The target was the molybdopterin synthase catalytic subunit.

Target sequence: MEEREDAPKDFIKLKSEKLSVGEVSELVVSPYCGAVSLFIGTTRNNFEGKKVIHLEYEAYTSMAETEMKKICRDVRQKWPSVKHIAVHHRLGVVPITEASVIIAVSSPHRAESLEAVMYCINTLKASVPIWKKEIYEDEYSWKENKECFWANSEK

Starting minibinder: MSPREQQAARIQAFLDRLQAIPPSELRTRQDQRDYMRSATLLKYLIRLALEEPPQVRKFSDDFEEVAKSLKHPKIREIMLEAAASIARALAAQ

Predicted structure:
């Protein structure tokens, strides 16, 4: 009975608006959980010795959502005690320091949620059809776009 | 070779052709976008063919729509041929 009142939920969203750590973390709070673990992927100002101005993300939304749902199922098989999972991914332009992805996982104790969060981000980067383009400070020339071309977001 | 492996190999052949396009033919931002969209989709469908074969059927119309939206002539040709190849393979199942 009590478990049905707070049944495990998956909160998956791809959106162009700025991501909110507070919103994502609050989605996964549960009275049955003593831990919420978070991963926040942010845009840093450098890549391979070049100054990055921003990232730009695109996705096949329906395919990405399907893969993210599969990740959530796999997490629950590996860590049955995980309660709620949230995965928000930003699309479009992501400025320096802003989040491209926020993952939150709740569990009764910290070990499960920490391990699950690591699995989520690693698997998301490996299997979800989302890609990025890096825009560099000296990107006013076409050559810098060619270098971004070979950067694969699947890593 | 299993049916899963056969389907994956058919898709891989198109990915190989796509990856053989010289960087000199991918000059504009639009060219690079078409390439990244296509490579990402083919890699994803190869994985689906091996791990979740029914999902290849589920997304076959989406794949065809992406192929039709491409502007780069060589990439568009490869992806339209890939879509047709996948459709024929699914019809034979």
């Amino acid at each position: 009975m009590e478990e049905r009142e707070d049944a495990p939920k998956d909160f998956i969203k791809l959106k162009s608006e700025k991501l909110s750590v507070g919103e994502v973390s609050e989605l996964v709070v549960s009275p049955y959980c003593g831990a919420v673990s978070l991963f926040i992927g942010t845009t840093r100002n450098n890549f391979e010795g070049k100054k990055v101005i921003h990232l730009e993300y695109e996705a096949y939304t329906s395919m990405a959502e399907t893969e993210m749902k599969k990740i959530c199922r796999d997490v629950r098989q590996k860590w049955p005690s995980v309660k709620h999972i949230a995965v928000h991914h930003r699309l479009g332009v992501v400025p320096i320091t802003e989040a491209s992805v926020i993952i939150a996982v709740s569990s009764p104790h910290r070990a499960e949620s920490l391990e699950a969060v690591m699995y989520c981000i690693n698997t998301l980067k490996a299997s979800v059809p989302i890609w990025k383009k890096e825009i560099y400070e000296d990107e006013y020339s076409w050559k810098e776009n060619k270098e971004c071309f070979w950067a694969n977001s699947e890593k | 070779m299993s049916p899963r492996e056969q389907q994956a190999a058919r898709i891989q052949a198109f990915l190989d052709r796509l990856q053989a396009i010289p960087p000199s033919e991918l000059r504009t931002r639009q060219d690079q976008r078409d390439y990244m969209r296509s490579a990402t989709l083919l890699k994803y469908l190869i994985r689906l063919a091996l791990e979740e074969p029914p999902q290849v059927r589920k997304f076959s119309d989406d794949f065809e729509e992406v192929a039709k939206s491409l502007k780069h002539p060589k990439i568009r040709e490869i992806m339209l041929e890939a879509a047709a190849s996948i459709a024929r393979a699914l019809a034979a199942q």

All structures and binding outcomes here were predicted by computer, not measured.

Round 1 made the binder substitutions R37A/D62E. In helix 2, R37 lay against target W131 and formed a backbone hydrogen bond to target Y60, while D62 in helix 3 only grazed target S62 and M63. Computed binding went up, and the variant became the baseline. A37 kept both contacts, and E62 hydrogen-bonded to S62 and rested on M63. Glutamate's extra reach may have helped, though neither substitution was tested alone.

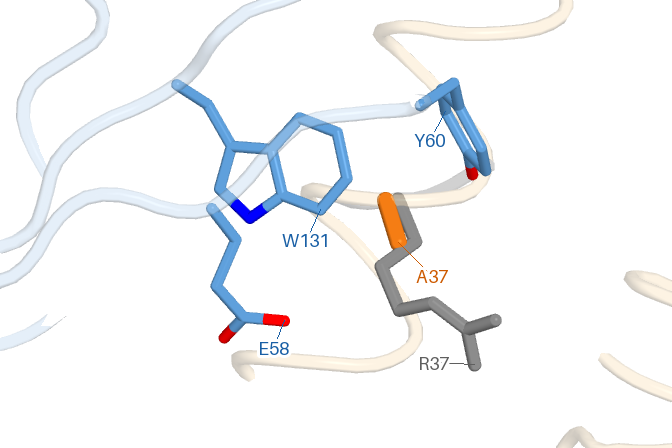
R37A beside target E58, Y60 and W131, with the old side chain gray, the new one orange and target residues blue. Throughout, dashed lines are the polar contacts of just the one model drawn; only those that persist from model to model count as bonds in the text.

Round 2 tested R29D in helix 2, where the arginine sat near the similarly charged target K133. Predicted affinity increased greatly, and D29 was carried forward. It formed a salt bridge with K133 and a hydrogen bond to target W142, although binder E52 lost its bridge to target K70. Turning repulsion into attraction probably drove the gain.

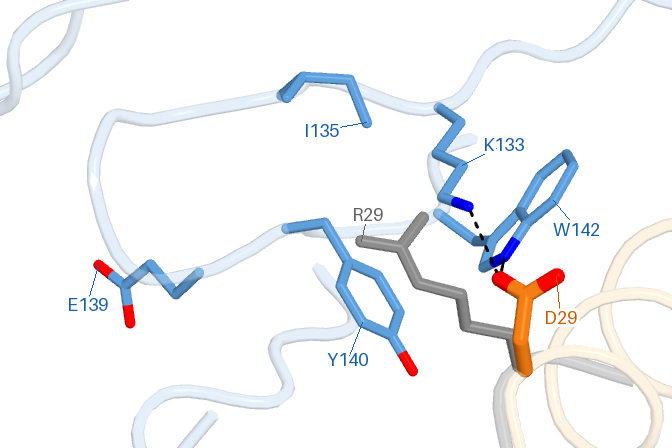
R29D among target K133, E139, Y140 and W142.

Round 3 tried A37W/F59M. A37 touched target Y60 and W131, and F59 in helix 3 covered target S62, M63 and T66. The pair came out far behind the baseline in the prediction. W37 added contacts with target E58 and A59, but M59 reached only M63, and the D29 salt bridge disappeared. Crowding at 37, loss of the ring at 59, or both could have been responsible.

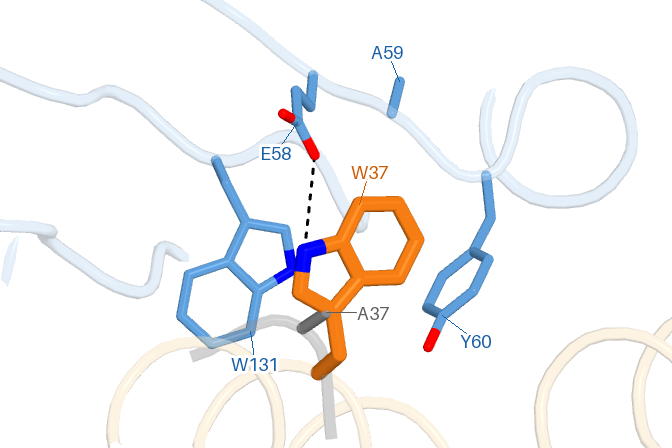
A37W with target E58, A59, Y60 and W131.

Round 4 introduced Q32R/E62L. Q32 in helix 2 leaned on target W150, and E62 on target M63. Computed binding went down sharply. Both contacts survived, and R32 added a hydrogen bond to target Y140, so the contacts did not explain the drop.

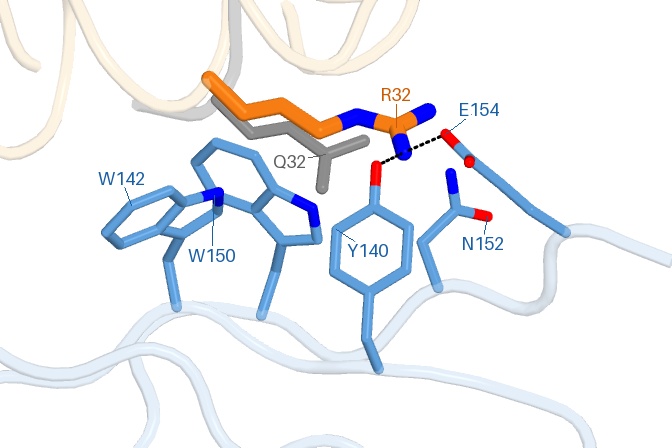
Q32R near target Y140, W142 and W150.

In round 5, A37N/K43Y replaced the alanine beside target Y60 and W131 and a helix 2 lysine salt-bridged to target E144. Predicted affinity decreased steeply. N37 added a hydrogen bond to W131, Y43 lay against target W150, and binder R33 lost its packing against target E58 and sat near the positive K133. Giving up the lysine's charge pair and disturbing R33 were both plausible costs.

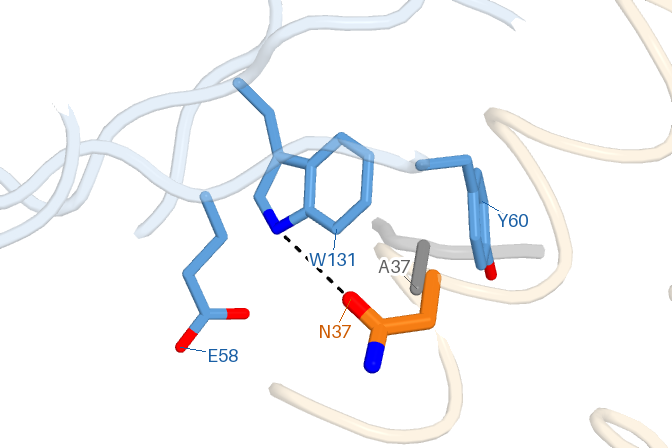
A37N alongside target E58, Y60 and W131.

Round 6 made P23I/R33Y. The loop residue P23 touched target W150, while R33 in helix 2 lay along target E58 and W142, forming a salt bridge with E58. This variant came out behind in the prediction. I23 found no lasting contact, and Y33 packed against E58 and target W131 with no charge to offer. The missing bridge or the lost proline contact may have mattered.

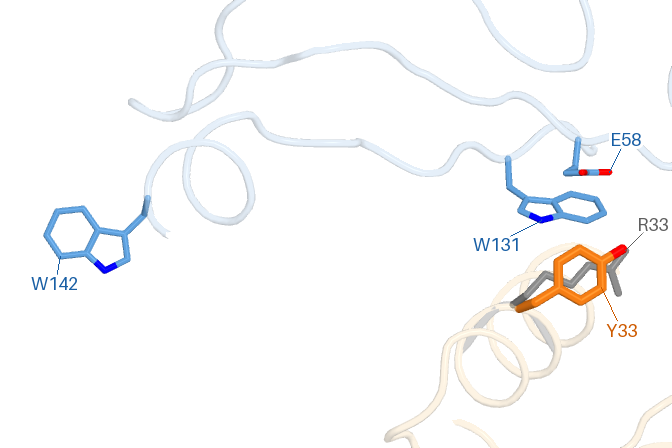
R33Y with target E58, W131 and W142.

Round 7 tested Q32H/A37V, changing the glutamine on target W150 and the alanine by target Y60 and W131. Computed binding fell well below the baseline. H32 traded W150 for a hydrogen bond to target Y140, and V37 added packing against Y60. Valine suits helices less well than alanine, which, along with leaving W150, might have outweighed the new contacts.

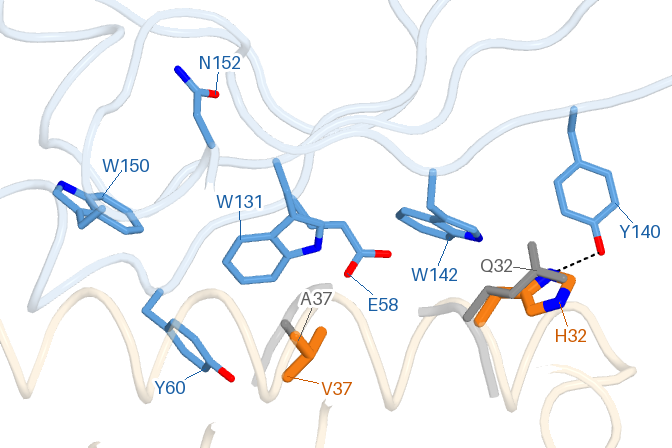
Q32H/A37V amid target Y60, W131, Y140 and W150.

Round 8 brought R33Y/S38W, both in helix 2. R33 paired with target E58 and touched W142, whereas S38 merely brushed target Y60. The decrease in predicted affinity was large. The binder could not be placed reliably, so any clash from the bulky tryptophan remained conjecture.

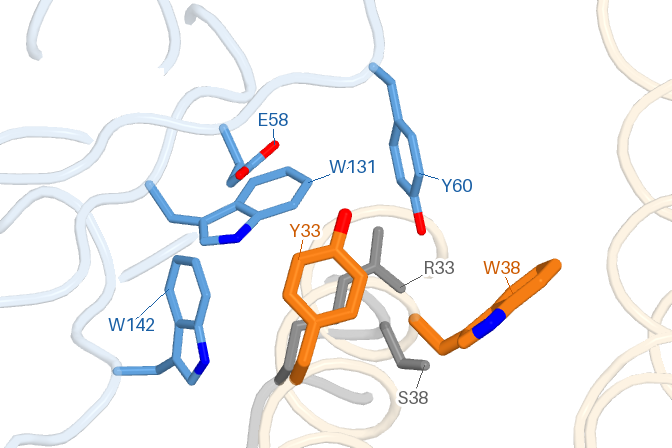
R33Y/S38W with target E58, Y60, W131 and W142.

Round 9 tried R33K alone, exchanging the arginine on target E58 and W142 for another positive residue. Computed binding went down. K33 retained the salt bridge and the W142 contact but no longer packed against E58, suggesting that arginine's broad, flat end contributed more than charge.

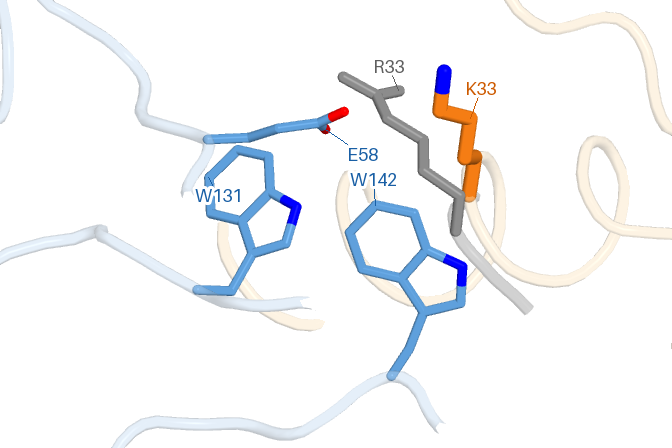
R33K next to target E58, W131 and W142.

Round 10 made Y44L in helix 2, where the tyrosine lay across target M63, E67 and P129. It came out far behind in the prediction. Leucine touched the same residues, but the binder shifted, and its D29, R33 and M36 lost contacts with target W142. The larger aromatic side chain probably helped set how the whole helix sat.

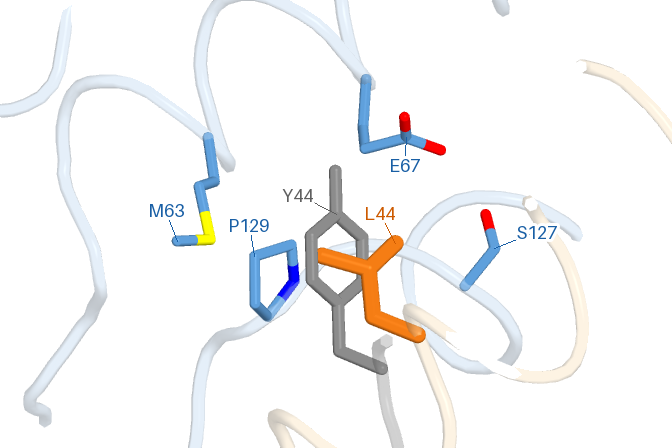
Y44L with target M63, E67, S127 and P129.

In round 11, P23D/A37D replaced the loop proline on target W150 and the alanine against target Y60 and W131. Predicted affinity decreased greatly. No dependable binding arrangement emerged. Pressing a charge against those aromatic rings could have been costly, but its effect could not be separated from the loop change.

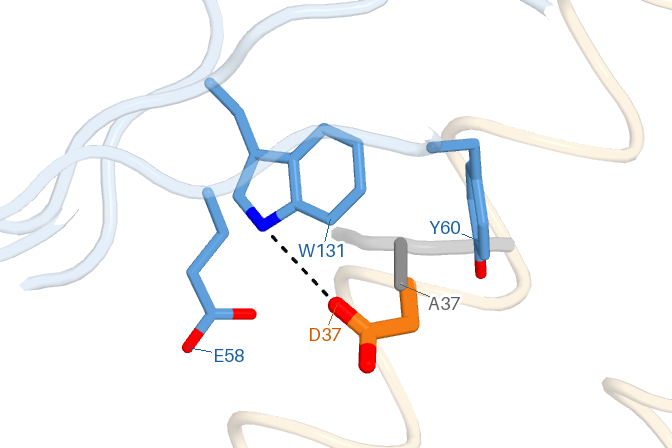
A37D near target E58, Y60 and W131.

Round 12 tested L26F/E62K. The loop residue L26 rested on target W150, and E62 on target M63. Computed binding went down by a wide margin. F26 held no stable contact, while K62 still touched M63. Losing the loop's packing and reversing the charge at 62 were both possible causes.

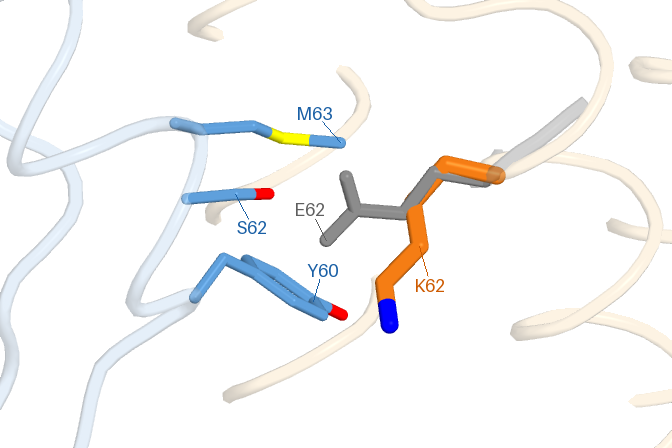
E62K beside target Y60, S62 and M63.

Round 13 changed only the glutamine against target W150, with Q32V. The variant fell behind the baseline in the prediction. V32 touched target W142 instead, and binder M36 came away from target W131. The shorter, branched side chain may have unsettled the packing along this part of helix 2.

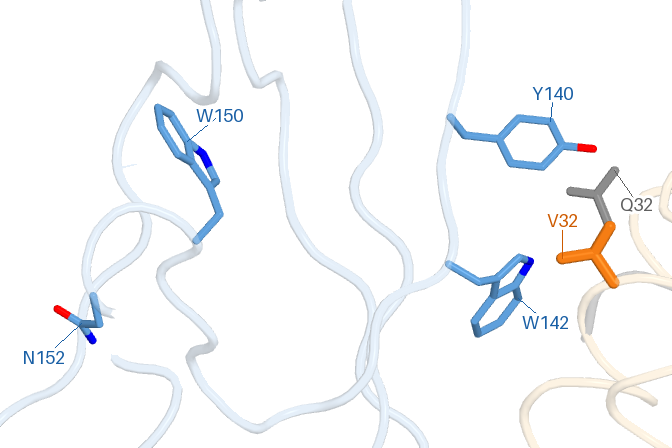
Q32V among target Y140, W142 and W150.

Round 14 tried K58T in helix 3, where the lysine hydrogen-bonded to target T66. Predicted affinity was essentially unchanged, and the baseline kept K58. T58 made no consistent contact with the target, which suggested that the hydrogen bond was worth little.

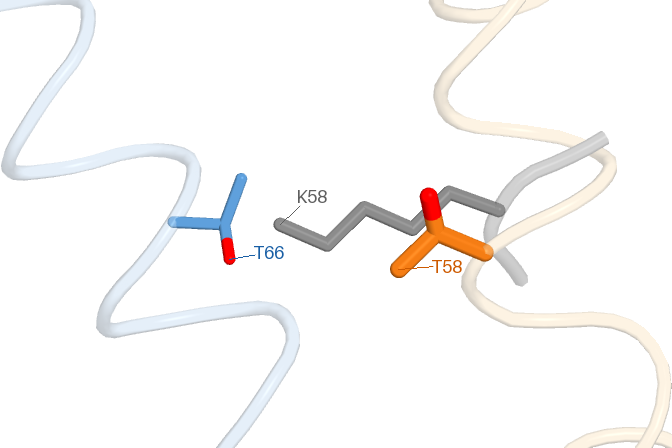
K58T with target T66.

Round 15 made F59I/E62L in helix 3. F59 spanned target S62, M63 and T66, and E62 also touched M63. Computed binding dropped steeply. Both new residues reached only M63. Binder E52 regained its bridge to target K70, but R33 lost packing against target E58 and approached K133. As in round 3, reduced coverage at 59 was a likely contributor, though again it came with another substitution.

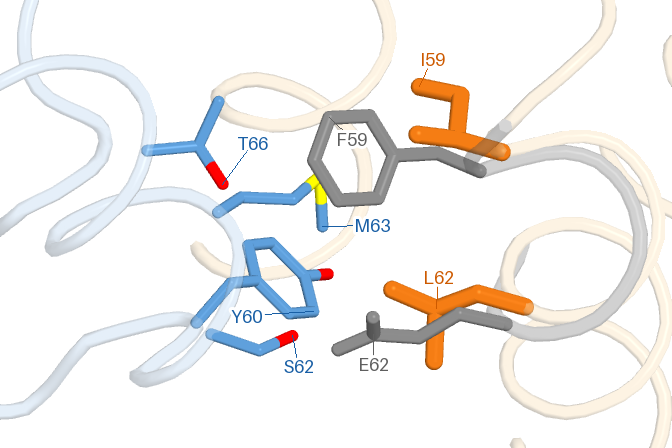
F59I/E62L alongside target Y60, S62, M63 and T66.

Round 16 introduced E52D/Q55L. The loop residue E52 lay against target K70 and formed a salt bridge with target R73, while Q55 in helix 3 scarcely reached target T66. The pair came out ahead in the prediction and became the baseline. D52 bridged to K70 and L55 packed against T66, although binder D29, R33 and M36 lost contacts with target W142. The new charge pairing, the added nonpolar contact, or both may have supplied the gain.

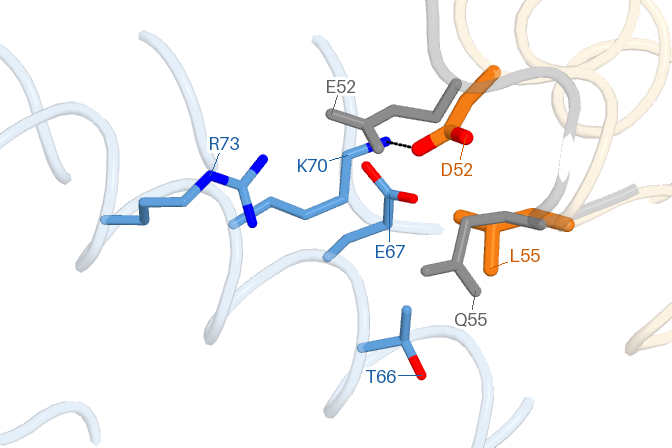
E52D/Q55L with target T66, E67, K70 and R73.

The best design overall carried R29D/R37A/E52D/Q55L/D62E. It came out far ahead of the starting minibinder in the prediction, with a confidently modelled interface.

Final sequence: MSPREQQAARIQAFLDRLQAIPPSELRTDQDQRDYMASATLLKYLIRLALEDPPLVRKFSDEFEEVAKSLKHPKIREIMLEAAASIARALAAQ

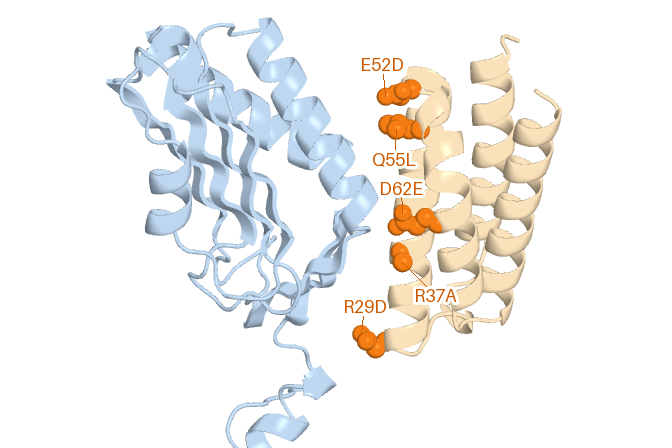
The whole final complex, with the target pale blue, the binder pale orange and side chains that differ from the start as orange spheres.

The predictions favored a binder whose helix 2 laid M36, A37, T40, L41 and Y44 over the largely nonpolar patch of target Y60, M63, P129 and W131. Tyrosine at 44 did much better than leucine. Small alanine appeared to suit 37, although every alternative there was compared alongside a second substitution. From helix 3, the favored arrangement put nonpolar L55, F59 and V66 against the target surface from Y60 to T66, with E62 hydrogen-bonding to target S62. Support for 55, 59 and 62 likewise came from pairs, and binder positions 36, 40, 41 and 66 were never varied.

Around that patch, the predictions favored complementary charges, most clearly an acid at binder 29 facing target K133, and arginine over lysine at 33 facing target E58. The best design also paired R47 with target E67 and D52 with target K70. The computed results argued against a positive residue at 29 and, less directly, against larger side chains at 37, removing the ring at 59, leucine or lysine at 62, and replacing P23, L26, Q32 or K43. Extra contacts alone were a poor guide, since several variants gained hydrogen bonds while their predicted affinity fell.